# A nanobody against FMN-dependent NADH:quinone oxidoreductase, replacement by replacement

The surface this nanobody covers on FMN-dependent NADH:quinone oxidoreductase is a helix bearing acidic and hydrophobic side chains, together with neighbouring strands and charged loops. All structures and binding outcomes here are computational estimates, and none has been measured.

Target sequence: MNLFRLDASIRIDGSVSRGVADSVEAAWRGDQPHPAVLRRDLGAAPLPAGAWADAVTGGHLPAEQRTAPQTEALALAAELADEVLAADAYLLAVPLYNFGVPQHVKTWVDLLMTDPRLRPGSGQPLAGRPAALVVVRGGGYGPGTPREGWDHGTPWLRRIFGDVFGLDLHEVEAELTLAEVNPAMEALRGQAAQSLRDAHSTAQDHGRTLADRVRTPVG

Starting nanobody: QVQLVESGGGSVQAGGSLRLSCAASGRTDIIFAMAWFRQAPGKERENVAVILRSSSFTYYAESVKGRFTISRDNAKNTVYLQMNSLKPEDTAVYYCAATSGPKAGLDDPDKMDYWGQGTQVTVSS

Here is the predicted structure of the unmutated complex.
């Protein structure tokens, strides 16, 4: 069984989203005989900045009229699409940056959607496949907080992965992740610790759920 | 219509090596993934290795990991299985398989759309 894992945190060490994702993956691996993980780390190895424009413009041309960058961008889009199309389950670890999705996650989704197999209207080839969506927020965005209603990242992720791709999303969140390093949030450190404990507990549950959904008894 | 032809099977002593080839012909443009399966006498057909057409991603059965390598030459529409450190337990008929269009469950033989005729690999003690 094959898990596709996306990491998007720009931090390699000390990343909450990577840590919670590790809990999902460990639980997923522990509940099956033949685990395989393909990892796309957008934080450590971001995609080329011009690739989306080259893929879009090259996609409207016959192959013989494409420039070398257009051909390379379309090949990259096909590679990214293959990774996603071949997976039995998904682990998508996305921190909230500036109230929205990280720029490199947007780039990755935009490139996927240049591939004819994954663009809107393609028949949803991923529909019903199980996914864990890990969302991490530096502050609090819930009711009664100063930023209530300011999270524009999570609804976008649900739109793309849940509605457009049709994945069966199992969500995990961790908030207040800056509380340990931001003096203005010192009073929130207890709530932050609880949020993190709950996130890891839910991550373990979702990892087992993903494994149960895709397990082959004689694999 | 895709046709798959395996070659490279044979007999070898334990610890030896063999390289299997699978040439694809016909509508090779529709291939999403290619795979090797094997079937030992009295056992069910099992996945050995999988390779995607457009990605460098590969995966292997645990029993062959580190000993077998799947690779491809897209210009020749050919997939290879390099089998090193062969054991008597590797004795089986090895089948090349392919699937058209994207799908999950590529280690499941029921998900494959095209099959070769198979090639015998025999590893003696």
């Amino acid at each position: 069984m094959n898990l596709f894992r996306l990491d998007a945190s720009i931090r390699i060490d000390g990343s909450v989203s990577r840590g919670v994702a590790d809990s999902v993956e460990a639980a997923w691996r522990g509940d099956q005989p033949h685990p395989a993980v393909l990892r796309r780390d957008l934080g450590a190895a971001p995609l080329p900045a011009g690739a989306w424009a080259d893929a879009v413009t090259g996609g409207h041309l016959p192959a013989e009229q494409r420039t070398a960058p257009q051909t390379e961008a379309l090949a990259l889009a096909a590679e990214l699409a293959d990774e996603v199309l071949a997976a039995d389950a998904y682990l998508l670890a996305v921190p909230l940056y500036n109230f929205g999705v990280p720029q490199h996650v947007k780039t990755w989704v935009d490139l996927l959607m240049t591939d004819p197999r994954l663009r809107p209207g393609s028949g949803q080839p991923l529909a019903g496949r199980p996914a864990a969506l890990v969302v991490v927020r530096g502050g609090g965005y819930g009711p009664g907080t100063p930023r209530e209603g300011w999270d524009h990242g999570t609804p976008w992720l649900r739109r793309i992965f849940g509605d457009v791709f049709g994945l069966d999303l199992h969500e995990v969140e961790a908030e207040l992740t800056l509380a340990e390093v931001n003096p203005a949030m010192e009073a929130l450190r207890g709530q932050a610790a609880q949020s993190l404990r709950d996130a890891h507990s839910t991550a373990q549950d979702h990892g087992r759920t993903l494994a149960d959904r895709v397990r082959t008894p004689v694999g | 219509q895709v046709q798959l032809v395996e070659s490279g099977g044979g007999s070898v002593q334990a610890g030896g090596s063999l390289r299997l080839s699978c040439a694809a012909s016909g509508r090779t443009d529709i291939i999403f993934a290619m795979a090797w399966f094997r079937q030992a006498p009295g056992k069910e057909r099992e996945n050995v290795a999988v390779i995607l057409r457009s990605s460098s991603f590969t995966y292997y059965a645990e029993s062959v990991k580190g000993r077998f390598t799947i690779s491809r030459d897209n210009a020749k529409n050919t997939v290879y299985l390099q089998m090193n450190s062969l054991k008597p337990e590797d004795t089986a008929v090895y089948y090349c398989a392919a699937t058209s269009g994207p799908k999950a469950g590529l280690d499941d033989p029921d998900k494959m759309d095209y099959w070769g005729q198979g090639t015998q690999v025999t590893v003696s003690s």

Numbering is sequential along each chain, with no antibody scheme. Initially, the binder's Phe32 in CDR1 and Leu52 and Ser54 in CDR2 sit on the helix around target Asp82. Binder Phe57 and Tyr59 cover the strands, while CDR3 reaches the helix end, the loops and target Met1. Each trial starts from the incumbent, the best design so far.

## Trial 1: isoleucine in place of Leu52, leucine in place of Phe57

With these CDR2 replacements, the binder is expected to bind far less tightly. In the incumbent, Leu52 rests on target Asp82 and Ala86, and Phe57 on target Asn2 and Leu38. Moving a branch and removing a ring may spoil that fit, but the variant cannot be placed reliably. Neither is kept.

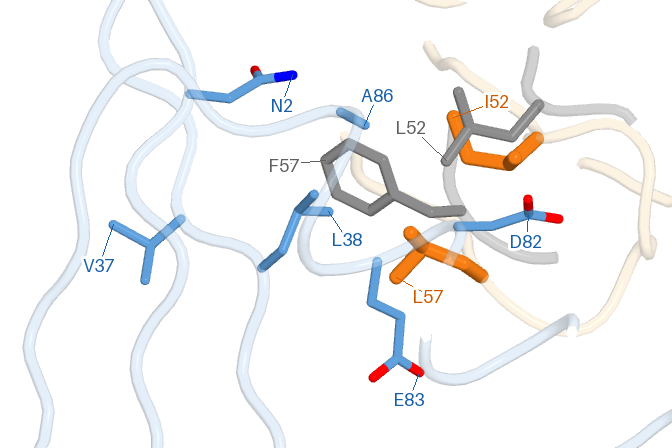
Binder replacements Ile52 and Leu57 near target Asn2, Leu38, Asp82 and Ala86, with old side chains gray, new ones orange and target residues blue. These views use one predicted model apiece and draw its polar contacts as dashes; a bond that most other predictions lack is treated as absent in the text.

## Trial 2: asparagine in place of Ser54, tyrosine in place of Lys103

The predicted interface is likely much worse than the incumbent's, so both are dropped. Binder Ser54 hydrogen-bonds to target Asp82 through backbone and side chain, whereas Lys103 in CDR3 only grazes the target. Disturbing those bonds is a possible cause, though no dependable pose shows it.

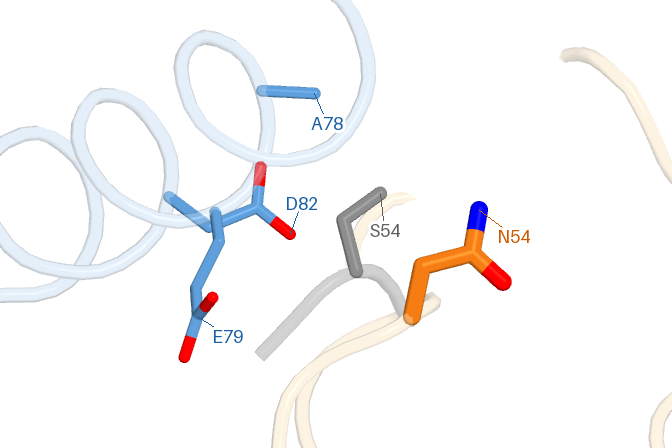
Asparagine in place of Ser54, overlaid on the earlier pose near target Ala78, Glu79 and Asp82.

## Trial 3: histidine in place of Ser54, arginine in place of Lys103

Consider this pair, which improves predicted binding. His54 gives up serine's side-chain hydrogen bond but still lies against target Ala78 and Asp82, keeping the backbone bond. Binder Ser55 gains its own backbone bond to Asp82, which may explain the benefit. Arg103, like the lysine, only brushes target Leu85, Ala86 and Arg129. Both enter the incumbent.

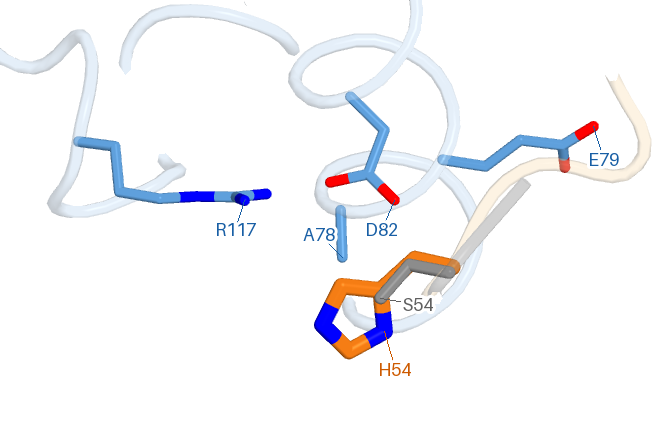
Histidine in place of Ser54, beside target Ala78, Glu79, Asp82 and Arg117.

## Trial 4: isoleucine in place of Leu52, leucine in place of Tyr59, histidine in place of Ala104

The predicted outcome is a large loss of affinity. Three contact sites change together: binder Leu52 on the helix, Tyr59 on target Ala36, and Ala104 on target Asp88 and Arg129. Without a trustworthy model of the new complex, the damage cannot be apportioned. The incumbent stays.

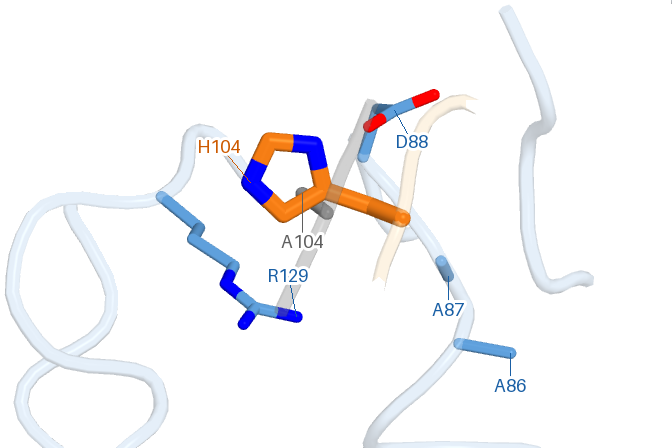
Histidine in place of Ala104, near target Ala86, Asp88 and Arg129.

## Trial 5: aspartate in place of both Ser56 and Tyr59

The computed consequence for complex formation is a large loss, and neither is retained. In CDR2, Ser56 skims target Glu79, and Tyr59 leans on target Ala36. Adding negative charge near an acidic helix while removing an aromatic ring could hurt twice, although the variant's placement is uncertain.

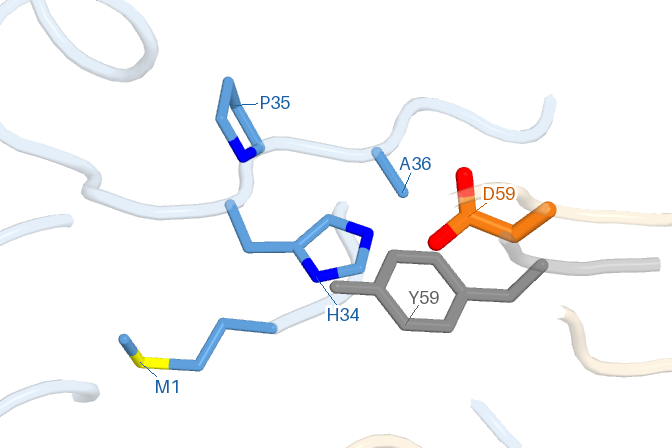
Aspartate in place of Tyr59, near target Met1, His34, Pro35 and Ala36.

## Trial 6: tyrosine in place of His54, isoleucine in place of Ser55, serine in place of Pro102

With these three, the binder is expected to bind much more weakly. The incumbent's His54 and Ser55 both make backbone hydrogen bonds to target Asp82, and its Pro102 sits against target Leu85 and Arg117. Extra bulk might displace CDR2, and losing proline might loosen CDR3, but no reliable pose emerges. All are discarded.

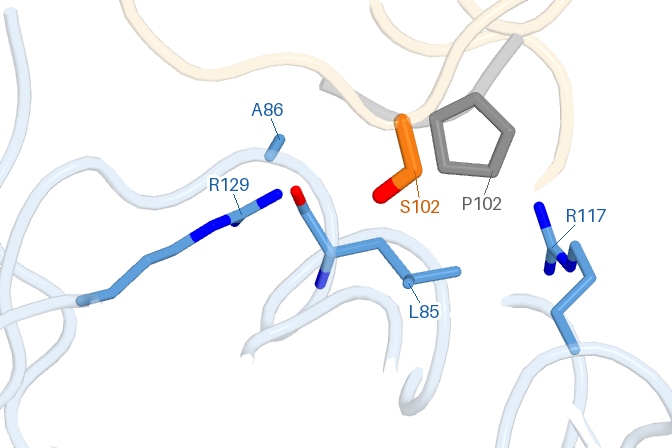
Serine in place of Pro102, overlaid on the earlier pose near target Leu85 and Arg117.

## Trial 7: serine in place of Ile30, arginine in place of His54, lysine in place of Ala104

The modelled interface is likely better than the incumbent's, and all three carry forward. Arg54 keeps the packing on target Ala78 and Asp82 and trades the backbone bond for a salt bridge to Asp82. Binder Ser55 loses its bond to Asp82 but now touches and hydrogen-bonds to target Glu83. A positive side chain plausibly suits this acidic helix.

Lys104 contacts target Asp88 and Arg129, as alanine does, and Ser30, like isoleucine, makes no lasting contact. There are apparent costs: binder Arg54, Lys104 and framework Lys65 approach target Arg117, Arg129 and Arg29 respectively, and binder Leu106 leaves target Ala86.

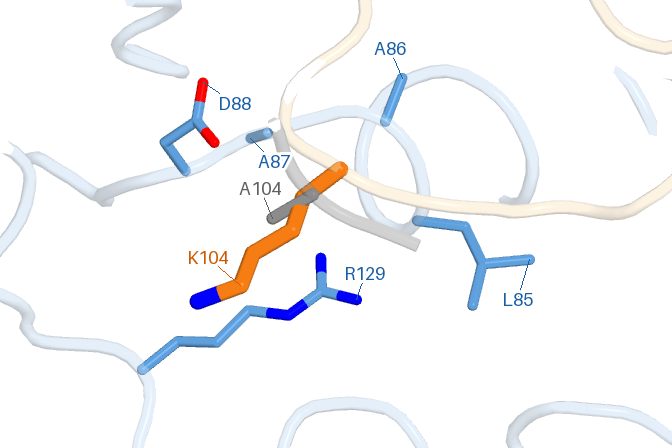
Lysine in place of Ala104, beside target Asp88 and Arg129.

## Trial 8: glycine in place of Arg103, alanine in place of Lys104

Consider this trimming of CDR3, which greatly worsens predicted binding. Position 103 remains a marginal contact. Ala104 retains target Asp88 but loses Arg129, and binder Phe32 comes off target Leu85. A more flexible loop or the removal of two positive charges could be responsible. The incumbent stands.

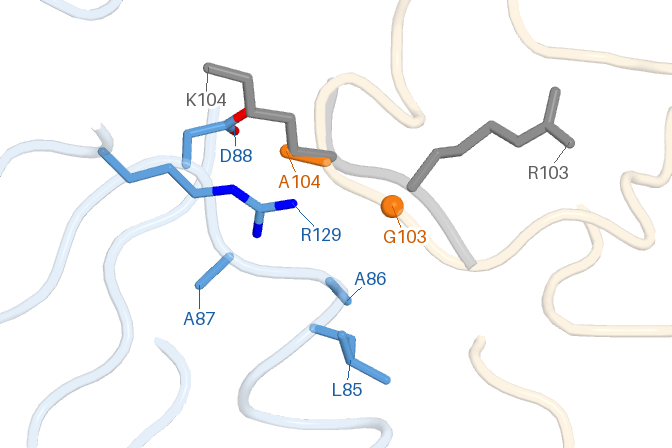
Binder replacements Gly103 and Ala104, near target Leu85, Asp88 and Arg129.

## Trial 9: serine in place of Asp108, tyrosine in place of Met112

The prediction here is a gain of affinity, and both join the incumbent. Neither CDR3 position touches the target consistently before or after, so the contacts do not explain it. An effect on loop shape or overall charge is conceivable.

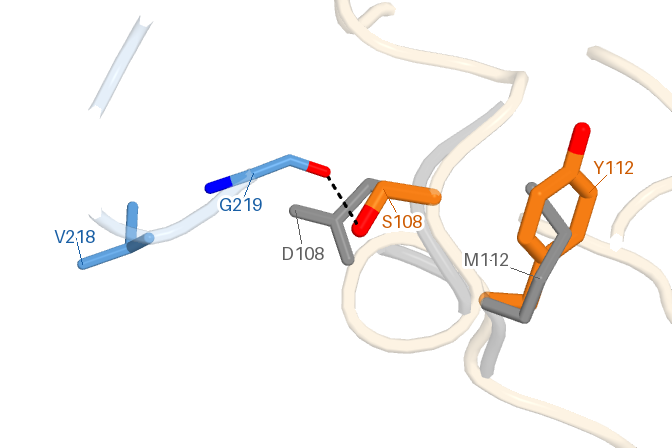
Binder replacements Ser108 and Tyr112, with target Val218 and Gly219.

## Trial 10: histidine in place of Arg54, valine in place of Gly105

For complex formation, the modelled result is a large loss, so neither is adopted. His54 exchanges the salt bridge to target Asp82 for a backbone bond. Binder Ser55 lets go of target Glu83, and binder Phe57 loses target Asn2. Val105 preserves glycine's backbone bond to target Asp88, though its bulk could still strain the loop.

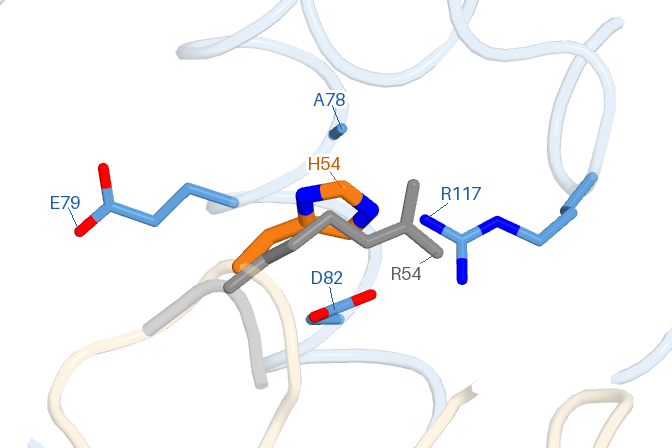
Histidine in place of Arg54, beside target Ala78, Asp82 and Arg117.

## Trial 11: serine in place of Arg54, alanine in place of Lys104, asparagine in place of Asp110

With this set, binding is expected to be far weaker. Ser54 offers target Asp82 hydrogen bonds instead of a salt bridge, Ala104 loses target Arg129, and binder position 110 has no stable contact either way. Binder Tyr59 gains a bond to the backbone of target His34, and binder Leu106 regains target Ala86, apparently without compensating. The incumbent is unchanged.

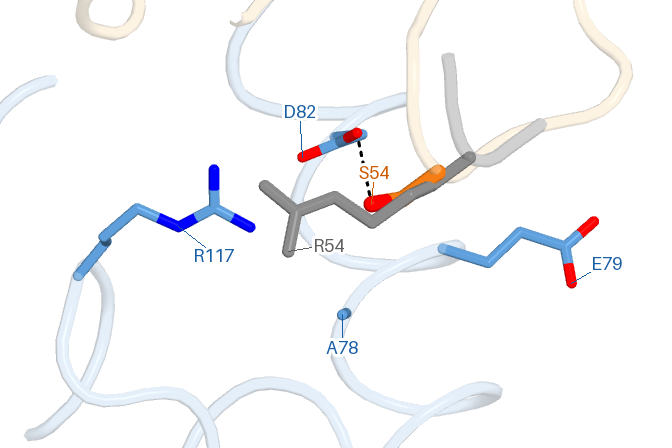
Serine in place of Arg54, beside target Ala78, Asp82 and Arg117.

## Trial 12: serine in place of Arg54, alanine in place of Lys104

The computed interface is likely far poorer than the incumbent's, so the loss does not require Asn110. Again the salt bridge to target Asp82 and the packing on target Arg129 disappear, and binder Ser55 loses target Glu83. At least one of these two basic residues appears to matter despite the target's nearby arginines. Both stay.

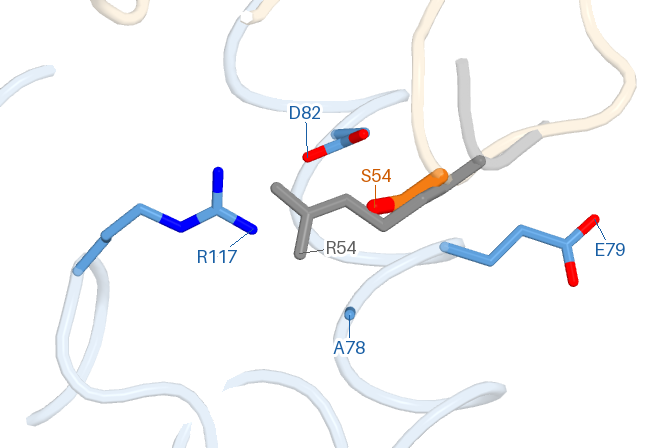
Serine in place of Arg54, with target Ala78, Glu79, Asp82 and Arg117.

## Trial 13: threonine in place of Phe57, serine in place of Asp107

Consider these smaller side chains, which sharply worsen predicted binding. Thr57 still reaches target Leu38 but not Asn2, while Ser107 preserves the hydrogen bond to the backbone of target Met1. Binder Tyr59 picks up target Asn2, Val37 and Leu38, and binder Ser55 stops packing against target Glu83. The missing ring is a plausible cause, but so is the missing charge. Neither replacement is kept.

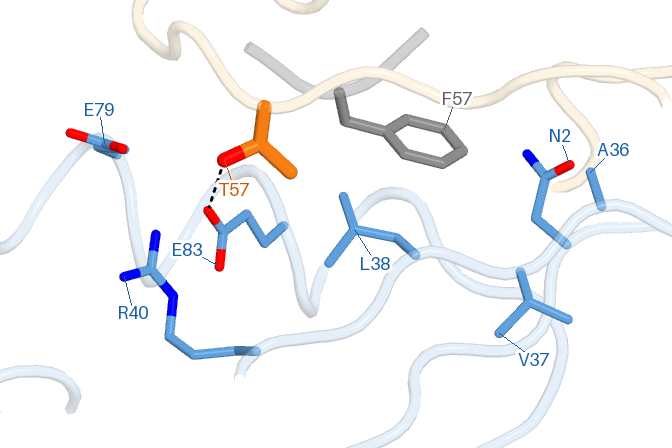
Threonine in place of Phe57, near target Asn2, Val37, Leu38 and Glu83.

## Trial 14: tyrosine in place of Phe32, alanine in place of Lys104

The predicted outcome is a steep drop in affinity, leaving the incumbent as it is. Binder Phe32 nestles against target Asp82, Leu85 and Ala86, where an added hydroxyl may not fit. However, the variant has no convincing pose, and Ala104 also features in trials 8, 11 and 12, so tyrosine cannot be singled out.

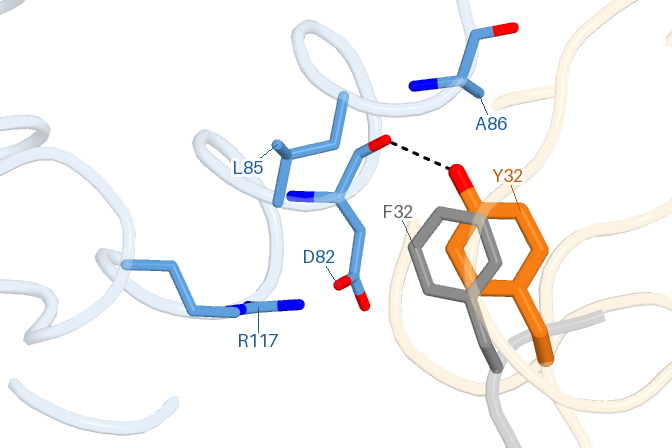
Tyrosine in place of Phe32, near target Asp82, Leu85 and Ala86.

## Trial 15: phenylalanine in place of Lys104, threonine in place of Ser108

The expected effect on complex formation is a large loss, and both are set aside. Binder Lys104 lies against target Asp88 and Arg129, while Ser108 has no persistent contact. A rigid nonpolar ring probably suits that charged spot poorly, though the new contacts are too uncertain to read.

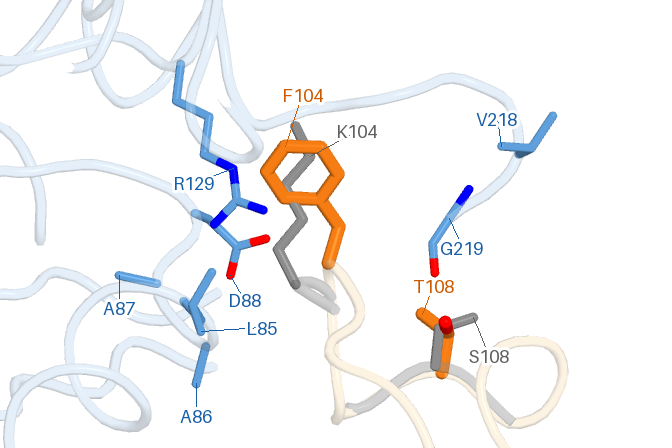
Binder replacements Phe104 and Thr108, overlaid on the earlier pose with target Asp88, Arg129, Val218 and Gly219.

## Trial 16: threonine in place of Met34, serine in place of Arg54

With this pair, the binder is expected to hold far less tightly. Ser54 makes just a hydrogen bond to target Asp82, without arginine's packing or salt bridge, and binder Ser55 no longer rests against target Glu83. This again points to Arg54, although position 34 in CDR1, with no steady contact before or after, could act through the fold. The incumbent remains.

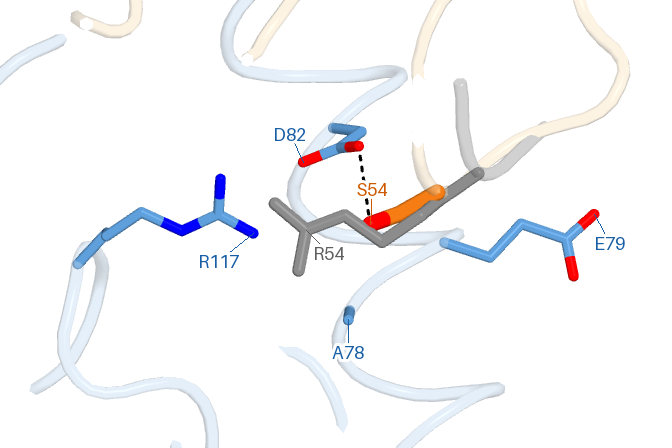
Serine in place of Arg54, near target Ala78, Glu79 and Asp82.

## The final design and what this target wants

The best design is the one from trial 9, carrying Ser30, Arg54, Arg103, Lys104, Ser108 and Tyr112. It is predicted to bind far better than the start, with moderate confidence in the modelled interface.

Final nanobody: QVQLVESGGGSVQAGGSLRLSCAASGRTDSIFAMAWFRQAPGKERENVAVILRRSSFTYYAESVKGRFTISRDNAKNTVYLQMNSLKPEDTAVYYCAATSGPRKGLDSPDKYDYWGQGTQVTVSS

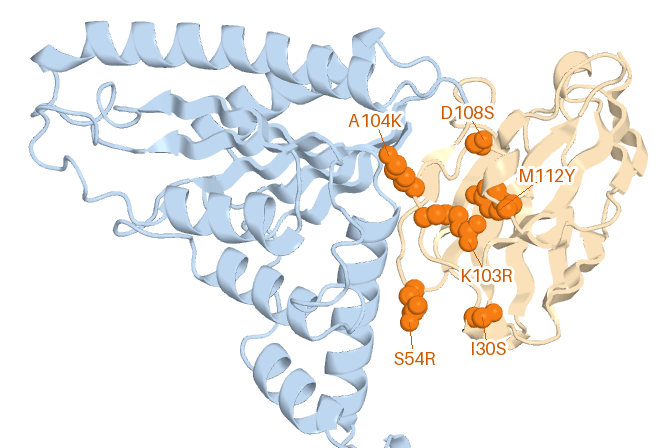
The whole final complex, with the target pale blue, the binder pale orange and side chains that differ from the start as orange spheres.

The predictions favor a binder that complements the acidic helix: arginine at 54 to pair with target Asp82, and a small hydrogen-bonding serine at 55 for target Glu83. Around these, they favor hydrophobic packing from binder Phe32, Leu52 and Pro102 over target Leu85 and Ala86, and aromatic rings at binder 57 and 59 across the strands. In CDR3, the favored arrangement has lysine at 104 against target Asp88 and Arg129, with binder Gly105 and Asp107 hydrogen-bonding to target Asp88 and Met1 respectively.

They disfavor combinations that shorten binder Arg54 or Lys104, put a ring at 104, remove the rings at 57 or 59, or add acidic residues to CDR2. Even conservative replacements at 32 and 52 appear only in much poorer variants. Every trial changes several residues, so each single-position preference remains an inference.